# Mutating a minibinder against a bacterial DUF2203 protein

How can a small protein grip a surface where greasy and charged groups lie side by side? This site on a bacterial DUF2203 domain-containing protein mixes aromatic and aliphatic side chains with lysine, arginine, aspartate and asparagine. Covering nonpolar surface is generally favorable, but polar groups that lose their water need new partners.

The target sequence is: MTIETKYFTPLEACNTLPLVKKIVKDILDTSREMKLLADDFGVKDINNNPRLRKMADEINGFISELEEIGCFYKDWNFTIGLVDFPAVIDNREVMLCWKSDEDDIKFYHDIDSGYSGRKPIPEEYLNS

The starting binder, a helical protein of 65 residues, is: GEDEVIAKLVEMQLKALDESEPEDYADAMAAAFEEAKKYFSGLSTKEVIFYWILAEPIVVKLRKQ

Modelled complex:
């Protein structure tokens, strides 16, 4: 199944956020548990561990759920939880950017600048 | 083998973190993950995720030195 790019307004992304928050929490919790279990088993014995592989399958599934909604998981440290939502601001394609400790979506970045380049969404767009 | 996959992903994560500043770690690691998918084009994304997550504790231990 091919997923076409959905463009969100900030309001649409904020309305989606309760579901996205739950999915991101599941990603972060599962990755943390997976790392703890890997420490218990040691590196040599993790190769065919079905529990560890199930957790990785679950994380891949959660990431796919975000993509089905139309947004993208961006925190490959599995620490802070980052999600980008494709959007258009001032006739330019951008990414709305949410970090999991933020109550709502107030930042965006240009396609090529990433999280470190994020800027406040102009107030006139926040309720659109 | 699988040990070689994990070792390469440790190398890629270390390079991303060592060559960037803390405020850029999220972007550096996201770029490194995309490169890992290209490097291991014969693995599915879920296989790359599996090894990627297992590499992180090793990277953390190596960087605590």
């Amino acid at each position: 199944m091919t997923i076409e790019t959905k463009y969100f307004t900030p309001l649409e992304a904020c309305n989606t956020l309760p579901l996205v928050k739950k999915i991101v929490k599941d990603i972060l919790d599962t990755s943390r548990e997976m790392k703890l279990l890997a420490d218990d088993f040691g590196v040599k014995d993790i190769n065919n561990n079905p529990r560890l592989r199930k957790m990785a399958d679950e994380i891949n599934g959660f990431i796919s759920e975000l993509e089905e909604i139309g947004c993208f998981y961006k925190d490959w440290n599995f620490t802070i939880g980052l999600v980008d939502f494709p959007a258009v601001i001032d006739n330019r394609e951008v990414m709305l950017c949410w970090k999991s400790d933020e109550d709502d979506i107030k930042f965006y970045h240009d396609i090529d600048s990433g999280y470190s380049g994020r800027k406040p969404i102009p107030e006139e767009y926040l309720n659109s | 083998g699988e040990d070689e996959v994990i070792a390469k992903l440790v190398e890629m994560q270390l390079k991303a973190l060592d060559e960037s500043e803390p405020e850029d770690y999220a972007d550096a690691m996201a770029a490194a993950f995309e490169e890992a998918k290209k490097y291991f084009s014969g693995l599915s994304t879920k296989e790359v995720i599996f090894y990627w997550i297992l590499a992180e504790p090793i990277v953390v231990k190596l960087r605590k030195q």

However plausible they look, all structures and binding effects here are computed predictions, not measurements. Each mutant is made from, and compared with, the best design so far, called the baseline.

## Ala26Tyr

Ala26, in the binder's second helix, only grazes target Lys74, Asn77, Leu82 and Tyr115. How does Ala26Tyr bind compared with the baseline?

It is predicted to bind about as well. The ring lies against target Asp75, Ile80, Leu82, Lys99 and Tyr115, while binder Asp24 loses its hydrogen bond to target Ser116. The gain and loss may cancel.

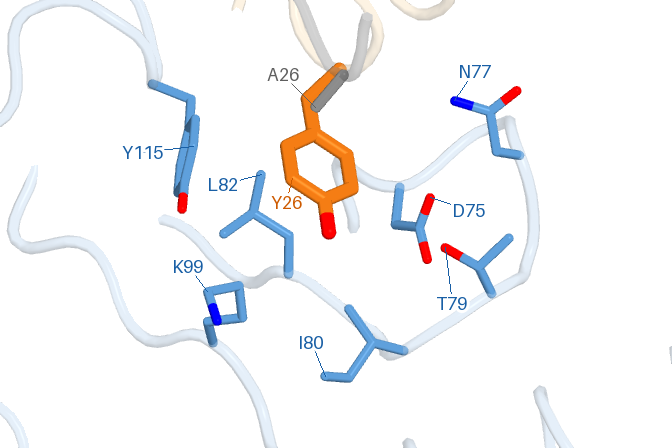
Ala26Tyr, with the old side chain gray, the new one orange, and target residues including Asp75, Leu82 and Tyr115 blue. Each close-up shows one of several predicted models, with close polar atoms joined by dashes; the discussion ignores those that don't recur across predictions.

## Ala26Met

What does Ala26Met, a flexible replacement for the same loosely engaged alanine, mean for binding?

Essentially unaltered binding is predicted. Methionine reaches target Asp75, Leu82 and Tyr115, and again the bond from binder Asp24 to target Ser116 disappears, suggesting a similar trade.

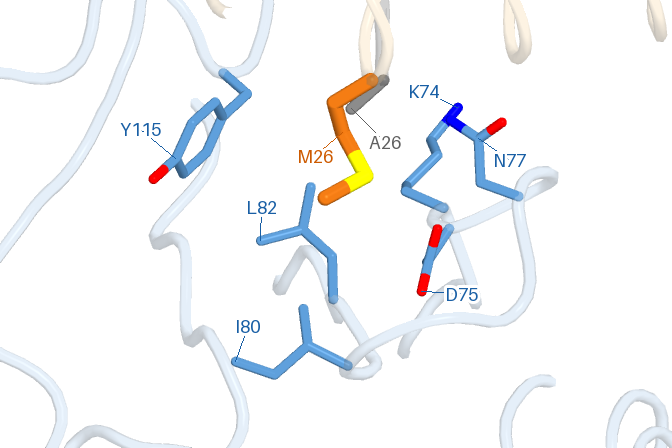
Ala26Met beside target Asp75, Leu82 and Tyr115.

## Ala26Pro

Ala26Pro swaps that alanine, near target Leu82 and Tyr115, for a ring that restricts the backbone. Is that cause for worry?

No, it is expected to leave binding alone. Proline rests against both target residues. None of these substitutions helps, so extra contact here seems to be worth little.

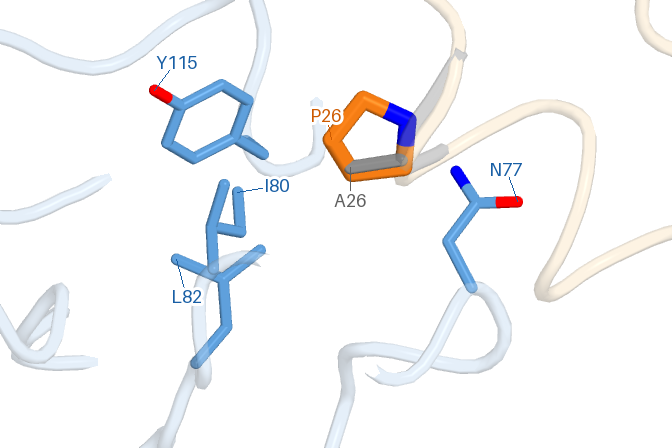
Ala26Pro with target Asn77, Ile80, Leu82 and Tyr115.

## Ile58Val

Ile58, in the binder's third helix, has no lasting contact with the target. Does Ile58Val enhance affinity?

No, predicted affinity is comparable. Valine is equally unengaged, so the missing methyl group probably has little to contribute in this pose.

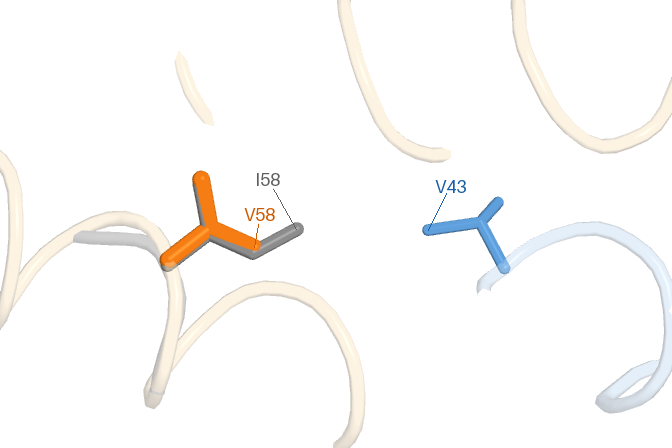
Ile58Val near target Val43.

## Asp27Gln

Asp27, in the binder's second helix, lies against target loop residues Gly114 and Tyr115. It hydrogen-bonds to the backbone of target Tyr115 and Ser116, and to the serine's side chain. How does Asp27Gln compare?

In the model, it binds much as the baseline does. Glutamine keeps only the contact with target Gly114. The lost bonds cost surprisingly little, perhaps because water can replace them.

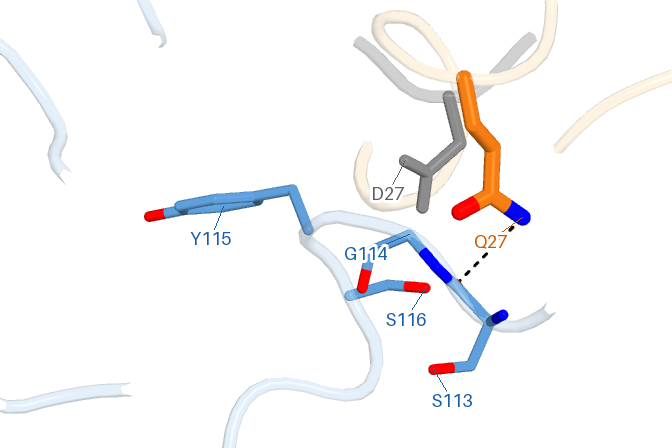
Asp27Gln beside target Gly114, Tyr115 and Ser116.

## Ala30Met

Ala30, in the binder's second helix, just reaches target loop residues Lys74 and Trp76. What is the consequence of Ala30Met?

Computed binding stays about the same. Methionine makes fuller contact with both residues, but the cost of ordering its flexible chain may offset that gain.

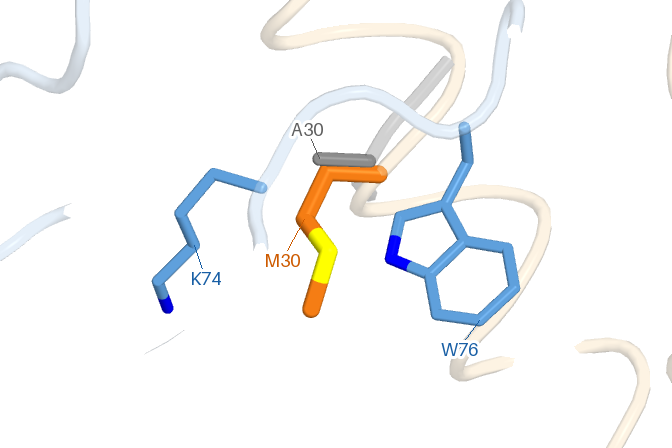
Ala30Met with target Lys74 and Trp76.

## Asp24Glu

Asp24, in the binder's second helix, hydrogen-bonds to target Ser116. Might Asp24Glu spoil binding?

No, the prediction shows little change. Glutamate keeps the charge but finds no stable partner, which suggests that the bond is dispensable.

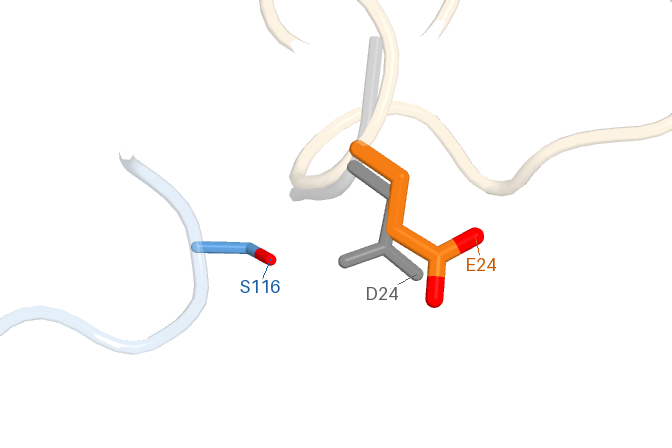
Asp24Glu near target Ser116.

## Asp24Thr

Asp24Thr replaces the same partner of target Ser116 with an uncharged, branched residue. Does affinity rise?

No, it is predicted to be comparable. Threonine only brushes the serine, so the negative charge also appears unnecessary.

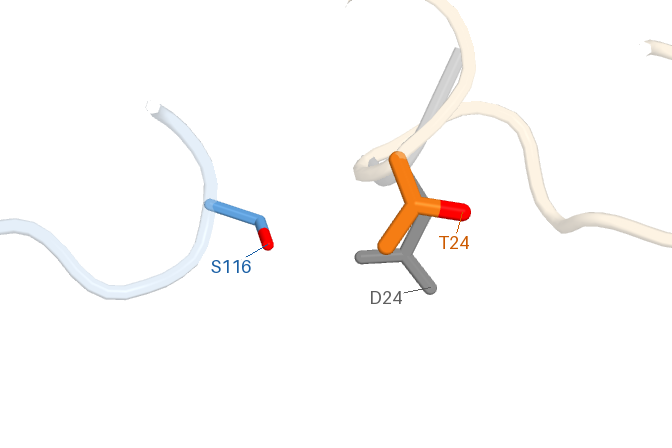
Asp24Thr near target Ser116.

## Glu23Leu

Glu23, in the binder's second helix, makes glancing contact with target Tyr115 and Ser116. How does Glu23Leu bind?

It is expected to bind like the baseline. Leucine skims the same residues, probably too lightly for its hydrophobic surface to count.

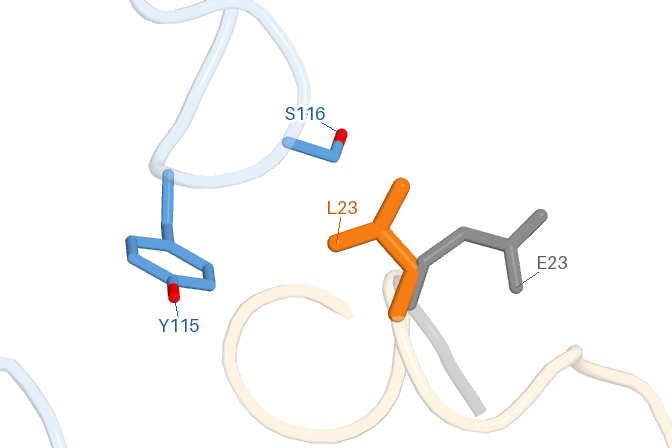
Glu23Leu with target Tyr115 and Ser116.

## Asp24Gly

Asp24Gly removes the binder side chain that bonds to target Ser116 altogether. What follows for binding?

No real change is predicted. Glycine makes no persistent contact, while elsewhere binder Ile58 settles against target Val43. Position 24 seems tolerant of quite different residues.

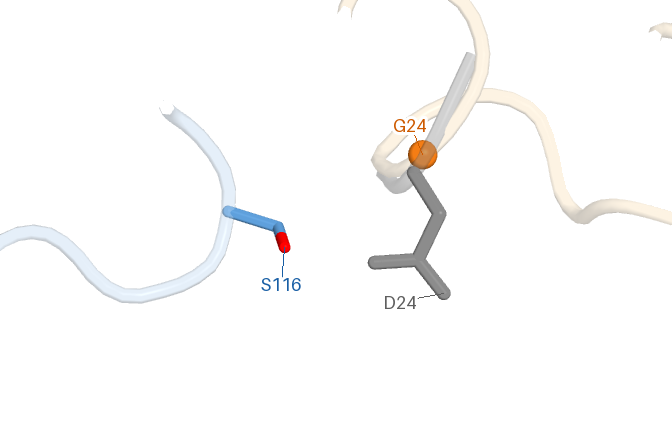
Asp24Gly near target Ser116.

## Trp52Lys

Trp52, in the binder's third helix, lies against target Trp76 and hydrogen-bonds to its backbone. Is Trp52Lys a risk to binding?

Yes, binding is predicted to worsen greatly. Lysine still touches target Trp76, but the hydrogen bond is gone, and binder Ile49 loses contact with target Asn60. The rigid indole likely supplies both a broad nonpolar face and a well-placed donor, which a flexible, charged chain cannot match.

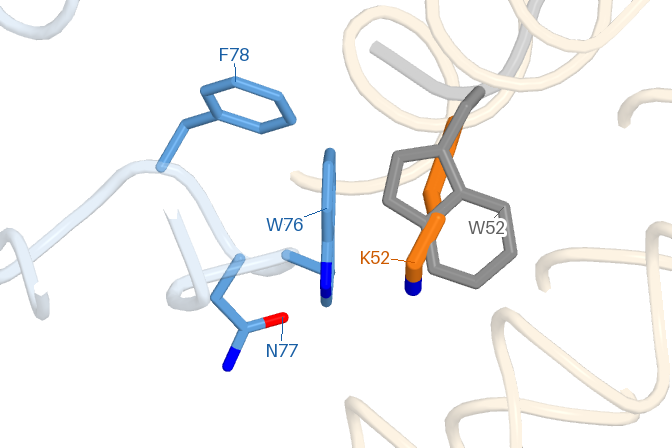
Trp52Lys with target Trp76, Asn77 and Phe78.

## Ala30Leu

The baseline is still the starting design, whose Ala30 scarcely meets target Lys74 and Trp76. Does Ala30Leu enhance affinity?

Yes, predicted affinity is enhanced. Leucine nestles against both residues. Methionine reaches them too, without benefit, so the advantage probably lies in leucine's branched shape and lower flexibility. Ala30Leu is carried forward in the new baseline.

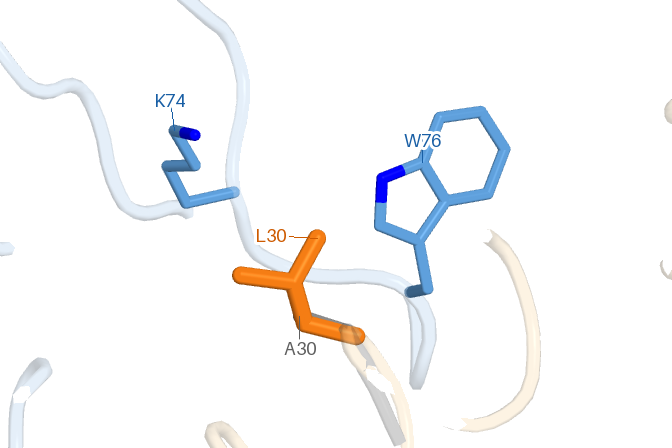
Ala30Leu with target Lys74 and Trp76.

## Glu23Asp

Binder Glu23 remains on the fringe of target Tyr115 and Ser116. How does Glu23Asp compare with the new baseline?

It is modelled to bind about equally well. The shorter acid keeps the same faint contacts, consistent with a peripheral position.

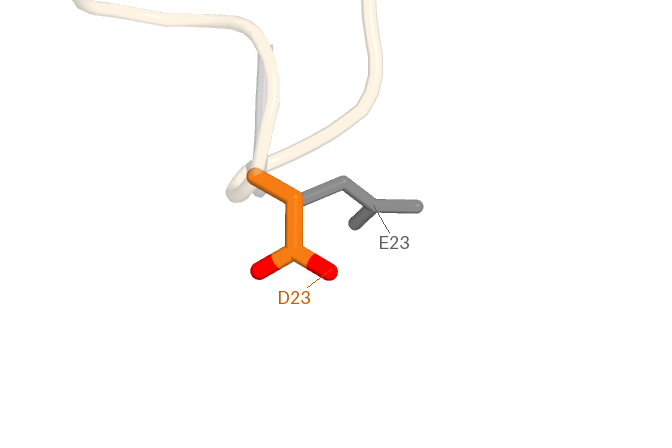
Glu23Asp, with no target residue close enough to be drawn.

## Glu2Arg

Glu2, in the binder's first helix, forms a salt bridge with target Arg53, and both touches and hydrogen-bonds to target Asn47. What does Glu2Arg do to binding?

Sharply reduced binding is predicted. Arginine still touches target Asn47 but loses the hydrogen bond and puts a positive charge beside target Arg53. Binder Ile53 also parts from target Lys35. Turning attraction into repulsion is the likely main cause.

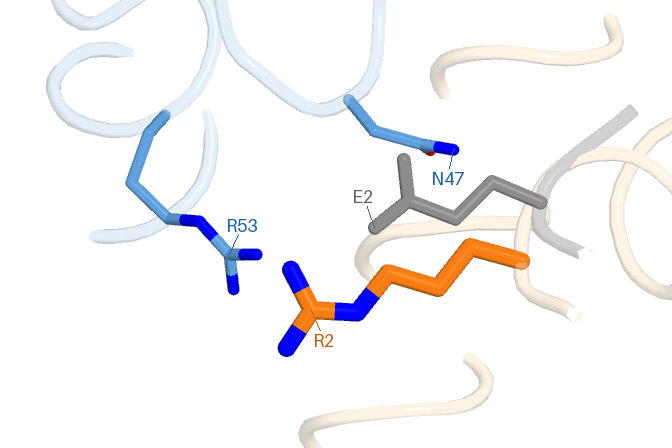
Glu2Arg with target Asn47 and Arg53.

## Ile49Thr

Ile49, in the binder's third helix, sits against target Asn60 and Trp76. Should Ile49Thr raise concern?

No, it is predicted to enhance binding. Threonine keeps both contacts, and the pose shifts. Binder Lys46 trades packing against target Asn60 for a backbone hydrogen bond to it. Binder Phe50 leaves target Leu52 and gains target Asp57, and binder Ile6 takes over from Glu2 against target Asn47.

A smaller, more polar residue may suit the neighboring asparagine and let the helix seat better, so the benefit could be spread across the interface. Ile49Thr joins Ala30Leu in the baseline.

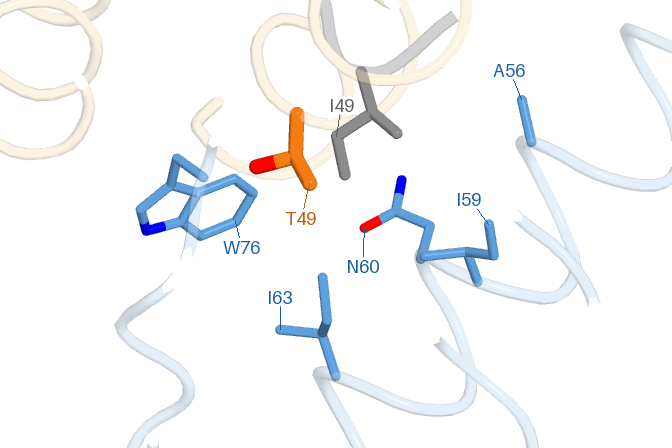
Ile49Thr with target Ala56, Ile59, Asn60, Ile63 and Trp76.

## Ile53Phe

In the shifted pose, Ile53 of the binder's third helix sits in a largely nonpolar patch formed by target Met34, Ala56, Ile59, Asn60 and Phe78. Does Ile53Phe improve affinity?

No, computed affinity is diminished. The ring gains target Ile63 and Trp76 but gives up Met34 and Asn60, and binder Leu30 loses its contact with target Trp76. Phenylalanine may be too bulky to fit without disturbing its neighbors.

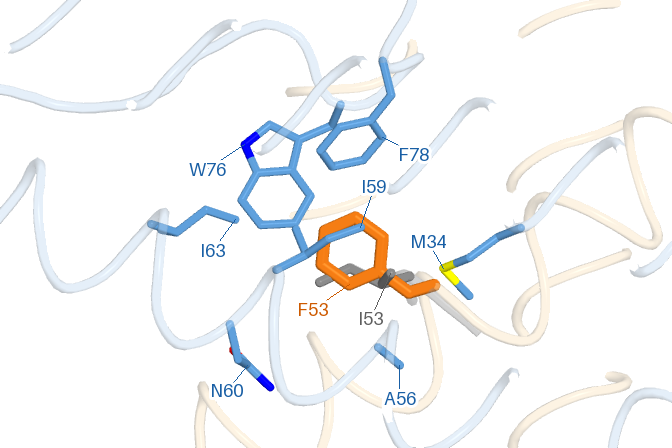
Ile53Phe among target Met34, Ile59, Ile63, Trp76 and Phe78.

## Phe50Tyr

Phe50, in the binder's third helix, lies along a target helix at Arg53, Ala56 and Asp57. How does Phe50Tyr bind?

It is predicted to bind about as tightly as the baseline. Tyrosine keeps those contacts and adds a hydrogen bond to target Arg53, while binder Leu54 meets target Ala56. The new bond may only repay the hydroxyl's lost bonds to water.

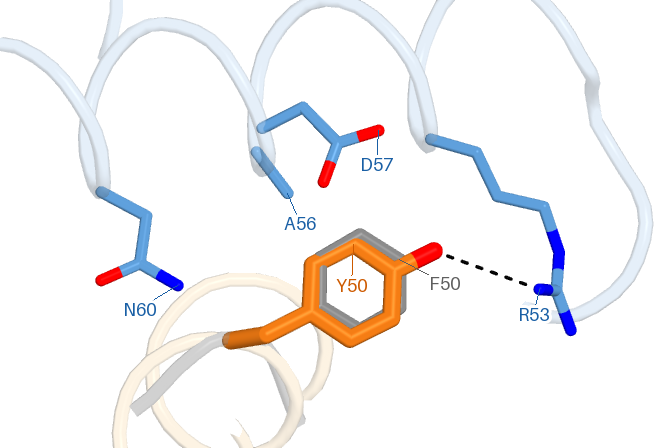
Phe50Tyr with target Arg53, Ala56, Asp57 and Asn60.

## Ile53Val

Ile53Val shortens the binder side chain lodged among target Met34, Ala56, Ile59, Asn60 and Phe78. What is the effect?

Modelled binding is essentially unaltered. Valine retains all these neighbors except Asn60. The patch seems to accept a smaller branched residue more readily than a large ring.

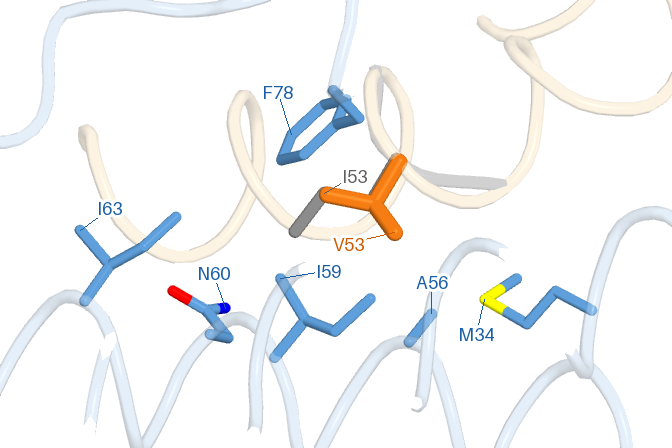
Ile53Val among target Met34, Ala56, Ile59, Asn60 and Phe78.

## Glu56Ala

Glu56, in the binder's third helix, forms a salt bridge with target Lys35 and leans on target Phe78. Could Glu56Ala wreck binding?

No, binding is expected to hold steady. Alanine loses the bridge and hardly reaches the ring, but binder Trp52 now meets target Phe78, and binder Pro57 meets target Lys35. These contacts may compensate.

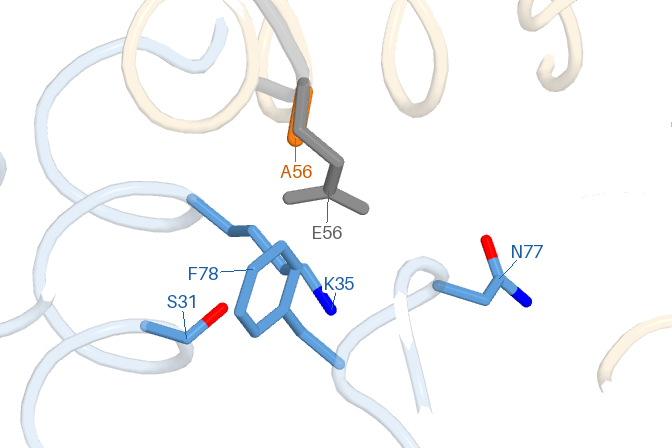
Glu56Ala with target Ser31, Lys35, Asn77 and Phe78.

## Ala30Leu+Ile49Thr

Which design comes out best overall?

Ala30Leu+Ile49Thr does. It is predicted to bind far better than the starting design, and its interface is modelled with confidence.

Its sequence is: GEDEVIAKLVEMQLKALDESEPEDYADAMLAAFEEAKKYFSGLSTKEVTFYWILAEPIVVKLRKQ

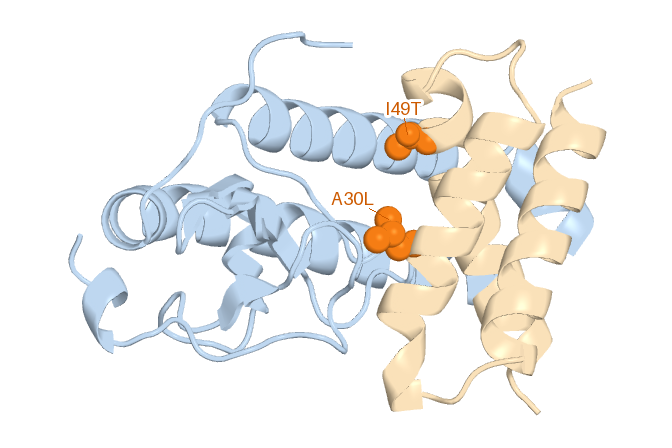
The final complex, with the target pale blue, the binder pale orange, and the side chains of Ala30Leu+Ile49Thr as orange spheres.

## What does this target want from a binder?

The predictions favor close packing around target Trp76, supplied by binder Met29, Leu30, Phe33, Thr49 and Trp52. In the binder, they prefer leucine to alanine or methionine at position 30, the small, polar threonine to isoleucine at 49, and tryptophan, with its hydrogen bond to the target's backbone, to lysine at 52.

Along the target's helices, they favor a branched aliphatic residue, isoleucine or valine, at binder position 53, and an acid at binder position 2 facing target Arg53. Phenylalanine and tyrosine serve about equally at binder position 50.

The changes to avoid are a positive charge at binder position 2, lysine at 52 and a bulky ring at 53. Binder positions 23, 24, 26, 27, 56 and 58 tolerate the mutations tried, even where hydrogen bonds or a salt bridge vanish. Predicted binding here appears to depend more on shape and charge at a few positions than on adding contacts wherever they fit.